The binder, a nanobody, covered a set of strands and neighbouring loops on a DUF1120 domain-containing protein from Pantoea. The strands offered a tryptophan among threonines, histidines and charged side chains, while one loop presented a run of small polar residues. All structures and binding effects described here were computed, and none was measured.

Target sequence: MKHPLLLTLVVTACLLTGTAARAECQIQLSEATIAYAPVTRGELLSCPGNSLTSSELRLCDTRHLDITVSCDRSTPITLAFNSAAKDSSHYRFGNGGQATLILHDVFIDNQPVTIDSAGQRGAEMAFTPGSTLRFWQNNAPALGRVLRGKVSITSWISSKETRVNEAQTWELNGAFVTGNPAN

Starting binder: DVQLVESGGGLVQPGGSLRLSCAASGRTYGVPGMGWFRQAPGKAREFVVAIDLFGLIKDAVSLEGRFTISRDNAKNTVYLQINSLRPEDTAVYYCASSFSGSVRDFPNEEQYVYWGQGTLVTVSS

In silico complex, binder last:
């Protein structure tokens, strides 16, 4: 008898306000919870790129959310995502799984910006455990009040962990955070 | 959907070098890896090398490190540097995009969903 897998990705926005002498910023997400319908191993194997020999099975669809950071004054906005790390590049998803979160289509005060992570810059950038994304415009730190962007989320579960006798639940819980450097 | 376009193939002498390019366009935000395969006349397509979103590389052990991959994320382009070319390296070289989250699975052709049209490399004296 095949048992369905219950797969839920929970992403929580965490409001961070600056201390005295800093801009105060709020983060809004289009969704606080991204839930997947229950799936079986057989259903995952039908997704493009999954196979019987895969060590990890990708959840079929990349999921998306919109993120907005609104600050009470112009500031060099930053973003990070805090969640349990699987390794230096991936977040833990349930038991033995992993996830990546990619920020893209980023605008500050309606102007496009580039994203910097640890000295690498691009129009899109992955969140990684322990790192902070910064934003650049015209070869200088971008300043503004409102950041808008999109986050694309891809998740994998261990192929071994899909062979279950009962429904199992995988979760990722995390928070987006922002901070402002003092003058 | 992702489009992949290879370039840089051609005729080279044994012992020479060649650099292939693969330009990716379209929506790339869910495709964590890029790799190279090759198919010699009359043979099955085989894995050469791949690189993930974070720069981790998996290569085919049998190729003795003569094939080097690099990635330019700003241009959405990967490169294949082929050194010390031999006649048996004559093949059509294909770029492909992987959905795998693990470099250990990169040799599995089944992990690749988007493929370029290929570029021919001929090694002859």
């Amino acid at each position: 008898m095949k048992h369905p897998l219950l797969l839920t990705l929970v992403v929580t926005a965490c409001l961070l306000t600056g201390t005295a002498a800093r801009a105060e910023c709020q983060i809004q997400l289009s969704e606080a919870t991204i839930a997947y319908a229950p799936v079986t191993r057989g259903e995952l194997l039908s997704c493009p790129g999954n196979s019987l020999t895969s060590s990890e099975l990708r959840l079929c669809d990349t999921r998306h959310l919109d993120i907005t950071v609104s600050c009470d004054r112009s500031t060099p906005i930053t973003l990070a995502f805090n969640s349990a790390a699987k390794d230096s590049s991936h977040y833990r998803f349930g038991n033995g799984g992993q996830a990546t979160l990619i920020l893209h289509d980023v605008f500050i005060d309606n102007q496009p910006v580039t994203i910097d992570s640890a000295g690498q810059r691009g129009a899109e950038m992955a969140f990684t455990p322990g790192s902070t994304l910064r934003f650049w415009q015209n070869n200088a730190p971008a300043l503004g009040r409102v950041l808008r962007g999109k986050v694309s989320i891809t998740s994998w579960i261990s192929s071994k962990e899909t062979r279950v006798n009962e429904a199992q639940t995988w979760e990722l819980n995390g928070a987006f955070v922002t901070g402002n450097p003092a003058n | 959907d992702v489009q992949l376009v290879e370039s840089g193939g051609g005729l080279v002498q044994p012992g020479g070098s060649l650099r292939l390019s693969c330009a990716a366009s379209g929506r790339t935000y869910g495709v964590p890896g890029m790799g190279w395969f090759r198919q010699a006349p009359g043979k099955a397509r085989e894995f050469v090398v791949a690189i993930d979103l974070f720069g981790l590389i998996k290569d085919a052990v049998s190729l003795e490190g003569r094939f080097t991959i690099s990635r330019d994320n700003a241009k959405n382009t990967v490169y294949l540097q082929i050194n010390s070319l031999r006649p048996e390296d004559t093949a059509v070289y294909y770029c492909a995009s992987s959905f795998s989250g693990s470099v250990r699975d990169f040799p599995n052709e089944e992990q690749y969903v988007y493929w370029g049209q290929g570029t021919l490399v001929t090694v002859s004296s």

Numbering ran sequentially along each chain, without an antibody scheme. Each trial edited the incumbent, the best design so far.

## Trial 1: Positions 99 and 111

With glutamate in place of Phe99 and tyrosine in place of Gln111, both in CDR3, predicted affinity fell, and the starting design stayed. Glu99 traded packing against target Pro48 and Arg58 for a salt bridge to that arginine. Tyr111 added hydrogen bonds to the target's loop backbone, but binder Asp105 stopped packing against target Ser55. The lost packing may have outweighed the new bonds.

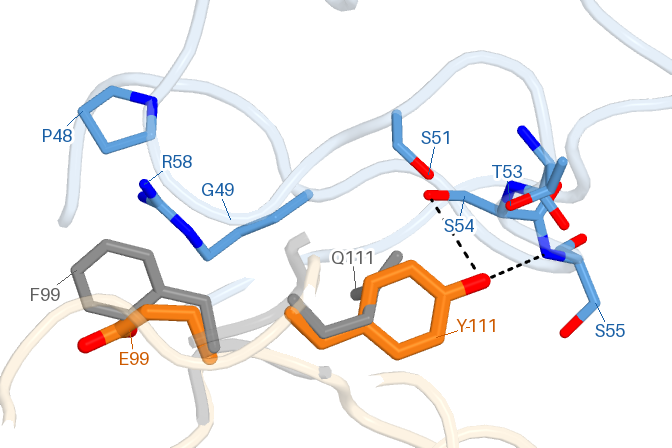
Tyrosine in place of Gln111 and glutamate in place of Phe99 near target Ser54 and Arg58, with old side chains gray, new ones orange and target residues blue. The close-ups each come from a single predicted structure, whose polar contacts are dashed; the discussion ignores those that don't recur across predictions.

## Trial 2: Positions 54 and 111

Given tryptophan in place of Phe54 and asparagine in place of Gln111, the binder showed about the same predicted affinity as the incumbent, which was retained. In CDR2, Trp54 covered the same target residues as phenylalanine: Ser89, His90, Thr100, Ala126 and Thr128. That patch apparently tolerated a larger ring. Asn111 added a hydrogen bond to target Ser51, while binder Leu53 lost contact with target Ile102.

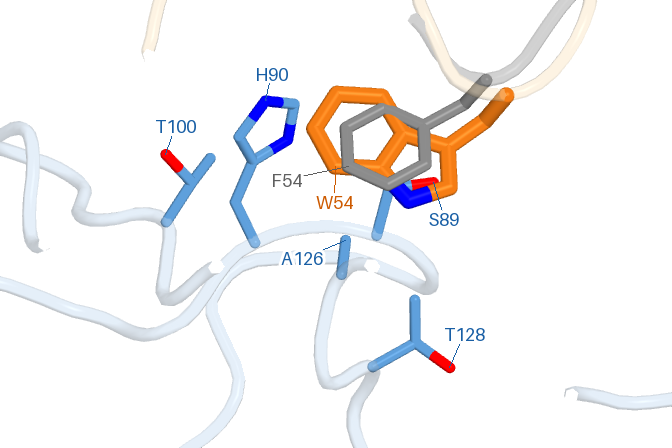
Tryptophan in place of Phe54, beside target His90, Thr100 and Ala126.

## Trial 3: Positions 29, 105 and 108

For arginine in place of both Tyr29 and Asp105, with glutamine in place of Asn108, binding was expected to fall sharply. The original residues had engaged target His104 and Glu124, Ser54 and Ser55, and Thr53, respectively. The variant, which was discarded, could not be placed reliably on the target, so no new contacts explained the loss.

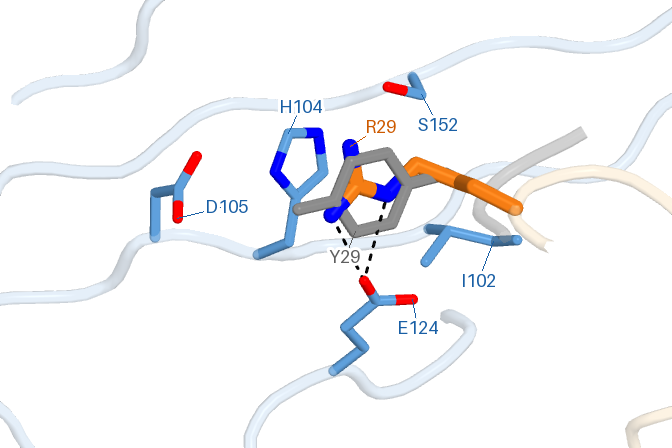
Arginine in place of Tyr29, near target His104 and Glu124.

## Trial 4: Positions 32 and 56

Histidine in place of Pro32 and lysine in place of Leu56 produced tighter predicted binding, and both were carried forward. In CDR1, proline had rested only against target Trp156. Histidine, a flat ring with polar nitrogens, also reached target Thr154 and hydrogen-bonded to target Thr100. The CDR3 backbone gained bonds to target Glu56. Since Lys56 merely grazed target Asp87, His32 seemed the likelier contributor, though neither was tested alone.

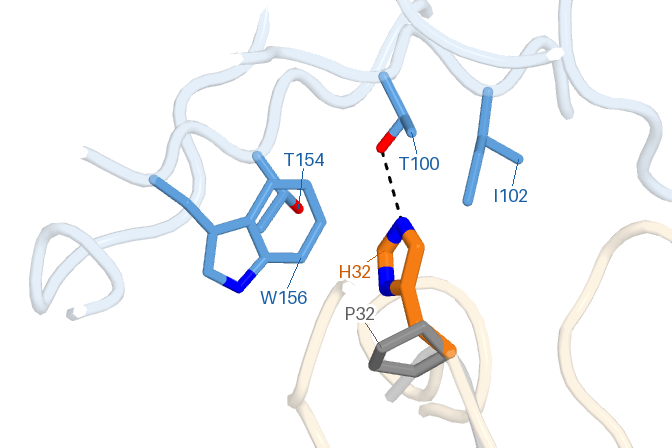
Histidine in place of Pro32, beside target Thr100, Thr154 and Trp156.

## Trial 5: Positions 99 to 101

Glutamate in place of Phe99, methionine in place of Ser100 and serine in place of Gly101 strengthened modelled binding, giving a new incumbent. Glu99 kept phenylalanine's packing against target Arg58 and added a salt bridge. Unlike in trial 1, position 99 had no contact with target Pro48 to lose. Met100 lay against target Glu56 and Trp156, which serine had only brushed. Ser101 added side-chain hydrogen bonds, impossible for glycine, to target Glu56 and Gln98, and also met Trp156.

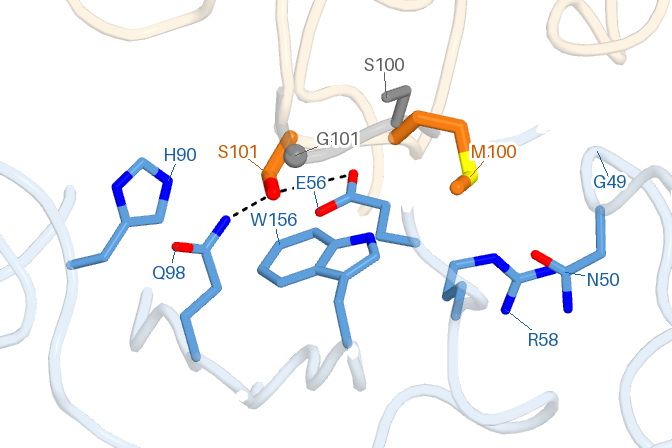
Serine in place of Gly101 and methionine in place of Ser100, near target Glu56, Gln98 and Trp156.

## Trial 6: Positions 100 and 101

The binder bearing leucine in place of Met100 and histidine in place of Ser101 underperformed the incumbent in predicted binding and was dropped. His101 still bonded to target Glu56 and Gln98, but Leu100 only skimmed the surface, and binder Glu110 lost its bond to target Ser51. Branched leucine perhaps fitted less well than the longer, flexible methionine.

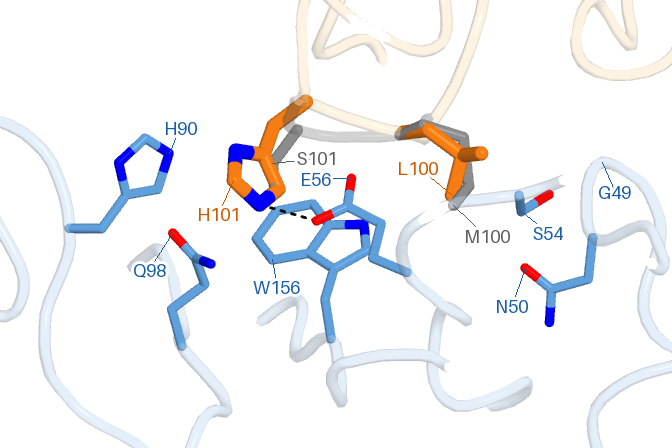
Histidine in place of Ser101 and leucine in place of Met100, near target Glu56, Gln98 and Trp156.

## Trial 7: Positions 102 and 111

For the variant with isoleucine in place of Ser102 and tyrosine in place of Gln111, computed affinity fell, and the incumbent stood. The new side chains added packing against target Glu56 and Ser54, respectively. However, binder Met100 lost its packing against target Trp156, as did binder Asp105 against target Ser54 and Ser55. Asp105 had also lost contact in trial 1, suggesting that tyrosine at 111 crowded this loop.

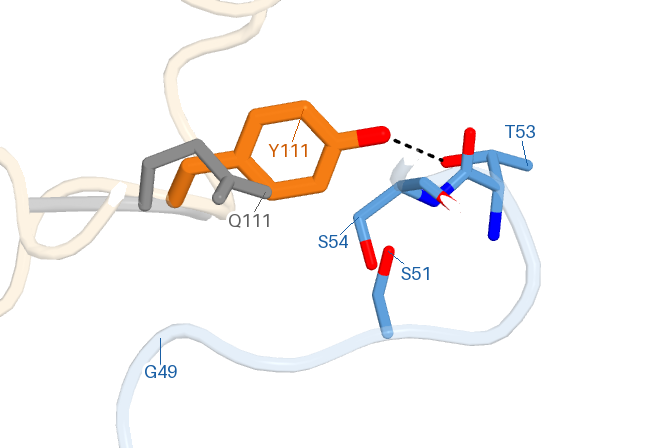
Tyrosine in place of Gln111, beside target Thr53 and Ser54.

## Trial 8: Positions 32, 99 and 101

With proline in place of His32, phenylalanine in place of Glu99 and glycine in place of Ser101, the binder showed a large loss in predicted affinity and was set aside. These reversions removed the hydrogen bond to target Thr100, the salt bridge to target Arg58 and the side-chain bonds to target Glu56 and Gln98. The result supported the collective value of those polar contacts.

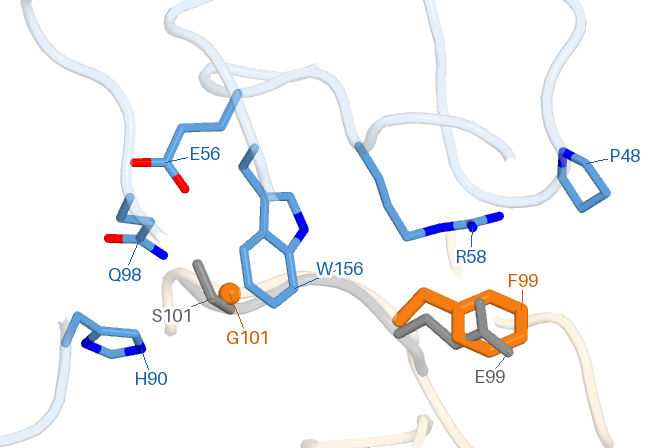
Glycine in place of Ser101 and phenylalanine in place of Glu99, near target Glu56, Arg58 and Gln98.

## Trial 9: Positions 53 and 54

For lysine in place of Leu53 and valine in place of Phe54, binding was expected to drop steeply, and neither edit was kept. Valine reached only target Ser89 in the patch that phenylalanine had covered, and binder His32 lost its hold on target Thr100. A new salt bridge from Lys53 to target Glu124 apparently could not make up for a broad aromatic face.

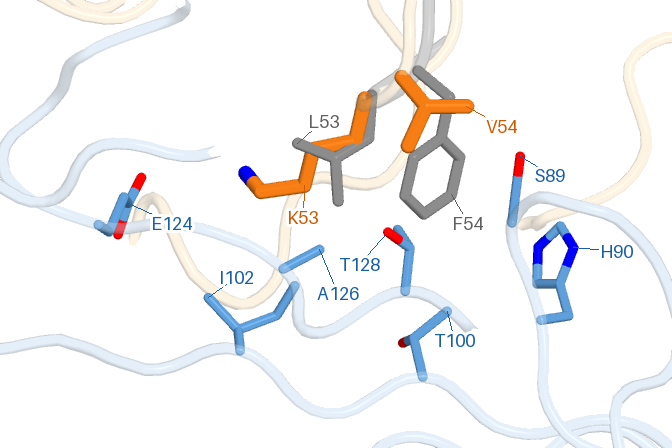
Valine in place of Phe54 and lysine in place of Leu53, near target Ser89, Ile102 and Glu124.

## Trial 10: Positions 29 and 99

Asparagine in place of Tyr29 and glutamine in place of Glu99 produced weaker predicted binding, leaving the incumbent unchanged. Tyrosine had by then spanned target His64, His104 and Ser152, whereas the smaller asparagine met only His104. Neutral Gln99 reduced the salt bridge with target Arg58 to a hydrogen bond. Either loss could have mattered.

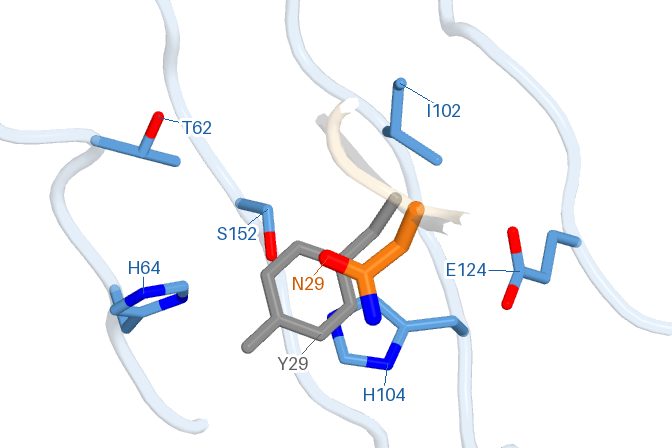
Asparagine in place of Tyr29, beside target His64, His104 and Ser152.

## Trial 11: Positions 32, 104 and 111

Aspartate in place of His32, with leucine in place of both Arg104 and Gln111, greatly weakened modelled binding, and the variant was dropped. Asp32 scarcely reached target Thr100 and Trp156, and binder Leu53, Phe54 and Met100 all lost packing. Position 104 remained marginal, while Leu111 exchanged a hydrogen bond for packing along the target loop. Removing the histidine ring seemed the most plausible cause.

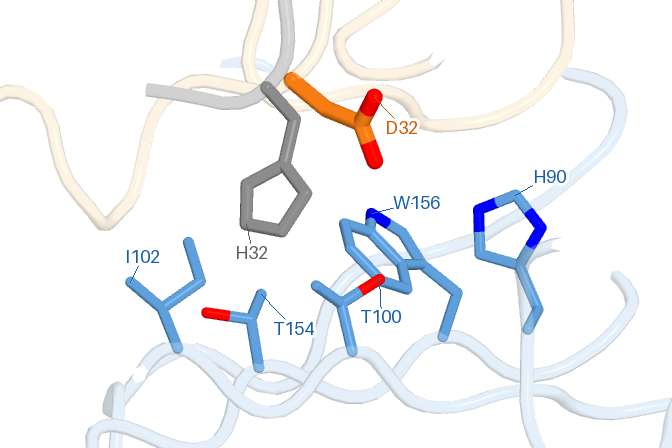
Aspartate in place of His32, near target Thr100, Thr154 and Trp156.

## Trial 12: Positions 29, 104 and 110

The binder bearing phenylalanine in place of Tyr29, lysine in place of Arg104 and aspartate in place of Glu110 was predicted to underperform the incumbent, which stayed. Phe29 exchanged target His64 for Glu124, and Lys104 lost a faint contact with target Ser55. Asp110, one carbon shorter than glutamate, no longer hydrogen-bonded to target Ser51, suggesting that reach mattered even with charge conserved.

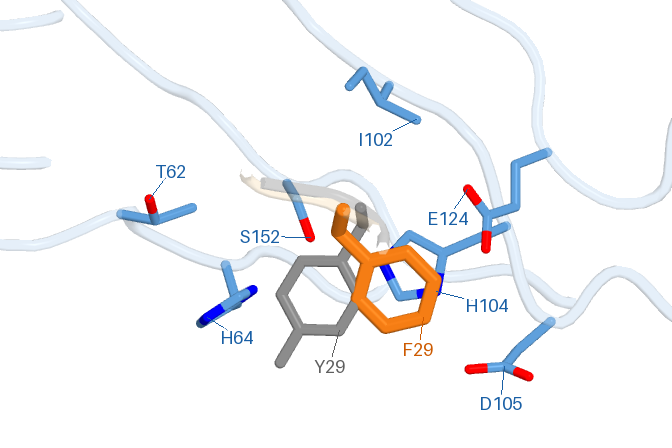
Phenylalanine in place of Tyr29, beside target His64, His104 and Glu124.

## Trial 13: Positions 30, 34 and 111

With isoleucine in place of each of Gly30, Met34 and Gln111, predicted affinity rose, and the variant became the incumbent. The contacts did not explain the gain. In CDR1, Ile30 only grazed target Thr62 and Ile34 made no lasting contact, while Ile111 gave up the hydrogen bond to target Ser54.

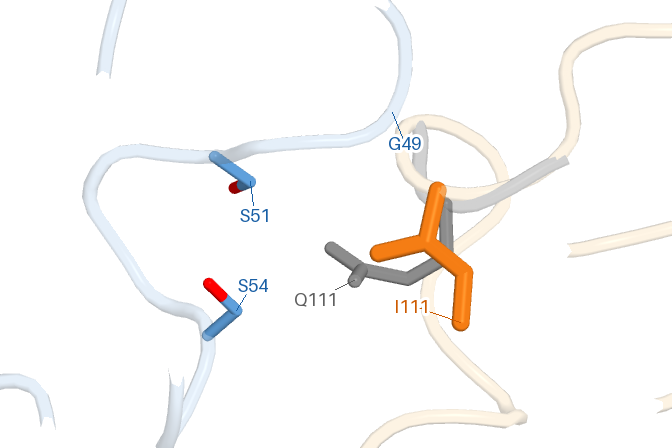
Isoleucine in place of Gln111, near target Gly49, Ser51 and Ser54.

## Trial 14: Positions 28, 29 and 100

Given asparagine in place of Thr28, serine in place of Tyr29 and tyrosine in place of Met100, the binder showed a large loss in computed affinity and was discarded. Tyr100 made new hydrogen bonds along the target loop, but binder Glu99 lost its salt bridge. Asn28 failed to keep the bond to target Glu124, and Ser29 left target His64 and His104 uncovered. Losses across the interface apparently outweighed the local gain.

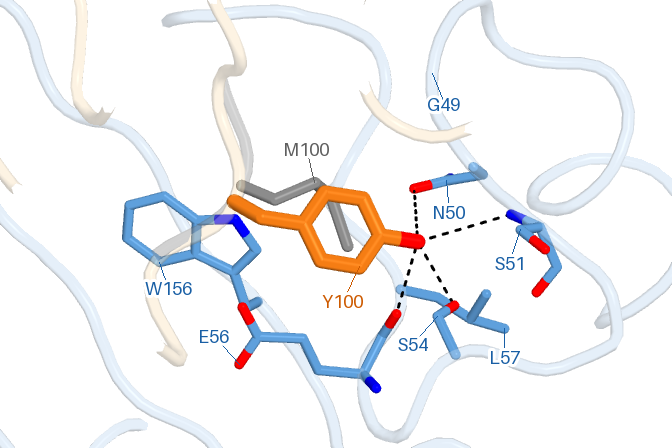
Tyrosine in place of Met100, beside target Asn50, Ser54 and Glu56.

## Trial 15: Positions 29, 54 and 105

For glutamate in place of Tyr29, tyrosine in place of Phe54 and isoleucine in place of Asp105, binding was expected to fall far below that of the incumbent, which was retained. No dependable arrangement of the complex emerged, leaving the cause uncertain. The edits removed a ring that had covered target histidines, added a hydroxyl at position 54 and took away a polar partner of target Ser55.

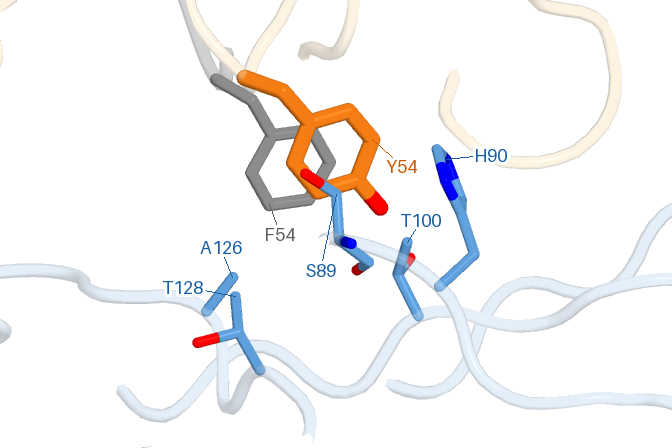
Tyrosine in place of Phe54, with the variant laid onto the earlier design's pose, near target His90, Thr100 and Thr128.

## The resulting design

The best design came from trial 13, retained the edits of trials 4 and 5, and was predicted to bind far better than the start, with a confidently modelled interface.

Final binder: DVQLVESGGGLVQPGGSLRLSCAASGRTYIVHGIGWFRQAPGKAREFVVAIDLFGKIKDAVSLEGRFTISRDNAKNTVYLQINSLRPEDTAVYYCASSEMSSVRDFPNEEIYVYWGQGTLVTVSS

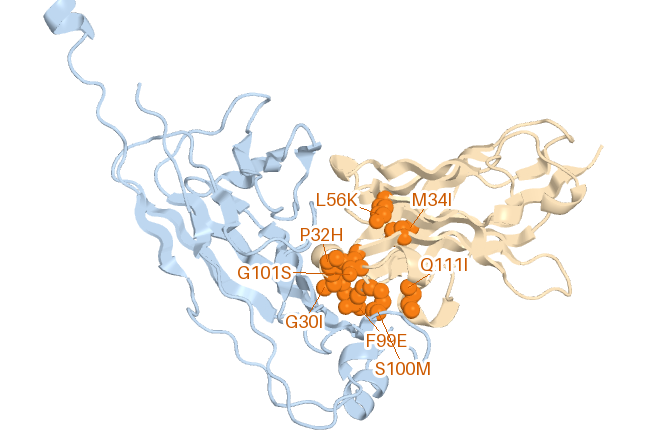
The whole final complex, with the target pale blue, the binder pale orange and side chains that differ from the start as orange spheres.

Over the target's strands, the predictions favored rings on the binder: tyrosine at 29 against target His64 and His104, histidine at 32 against target Thr100 and Trp156, and phenylalanine or tryptophan at 54. In CDR3 they favored glutamate at 99 opposite target Arg58, flexible methionine at 100 and a small hydroxyl side chain at 101, with binder Asp105, Asn108 and Glu110 hydrogen-bonding to the target's serine-rich loop.

Because edits always came in groups, these preferences remained inferences. The predictions disfavored designs that removed the rings, replaced Asp105, shortened Glu110 or put tyrosine at 100 or 111, and new contacts seldom helped when established ones were lost in exchange.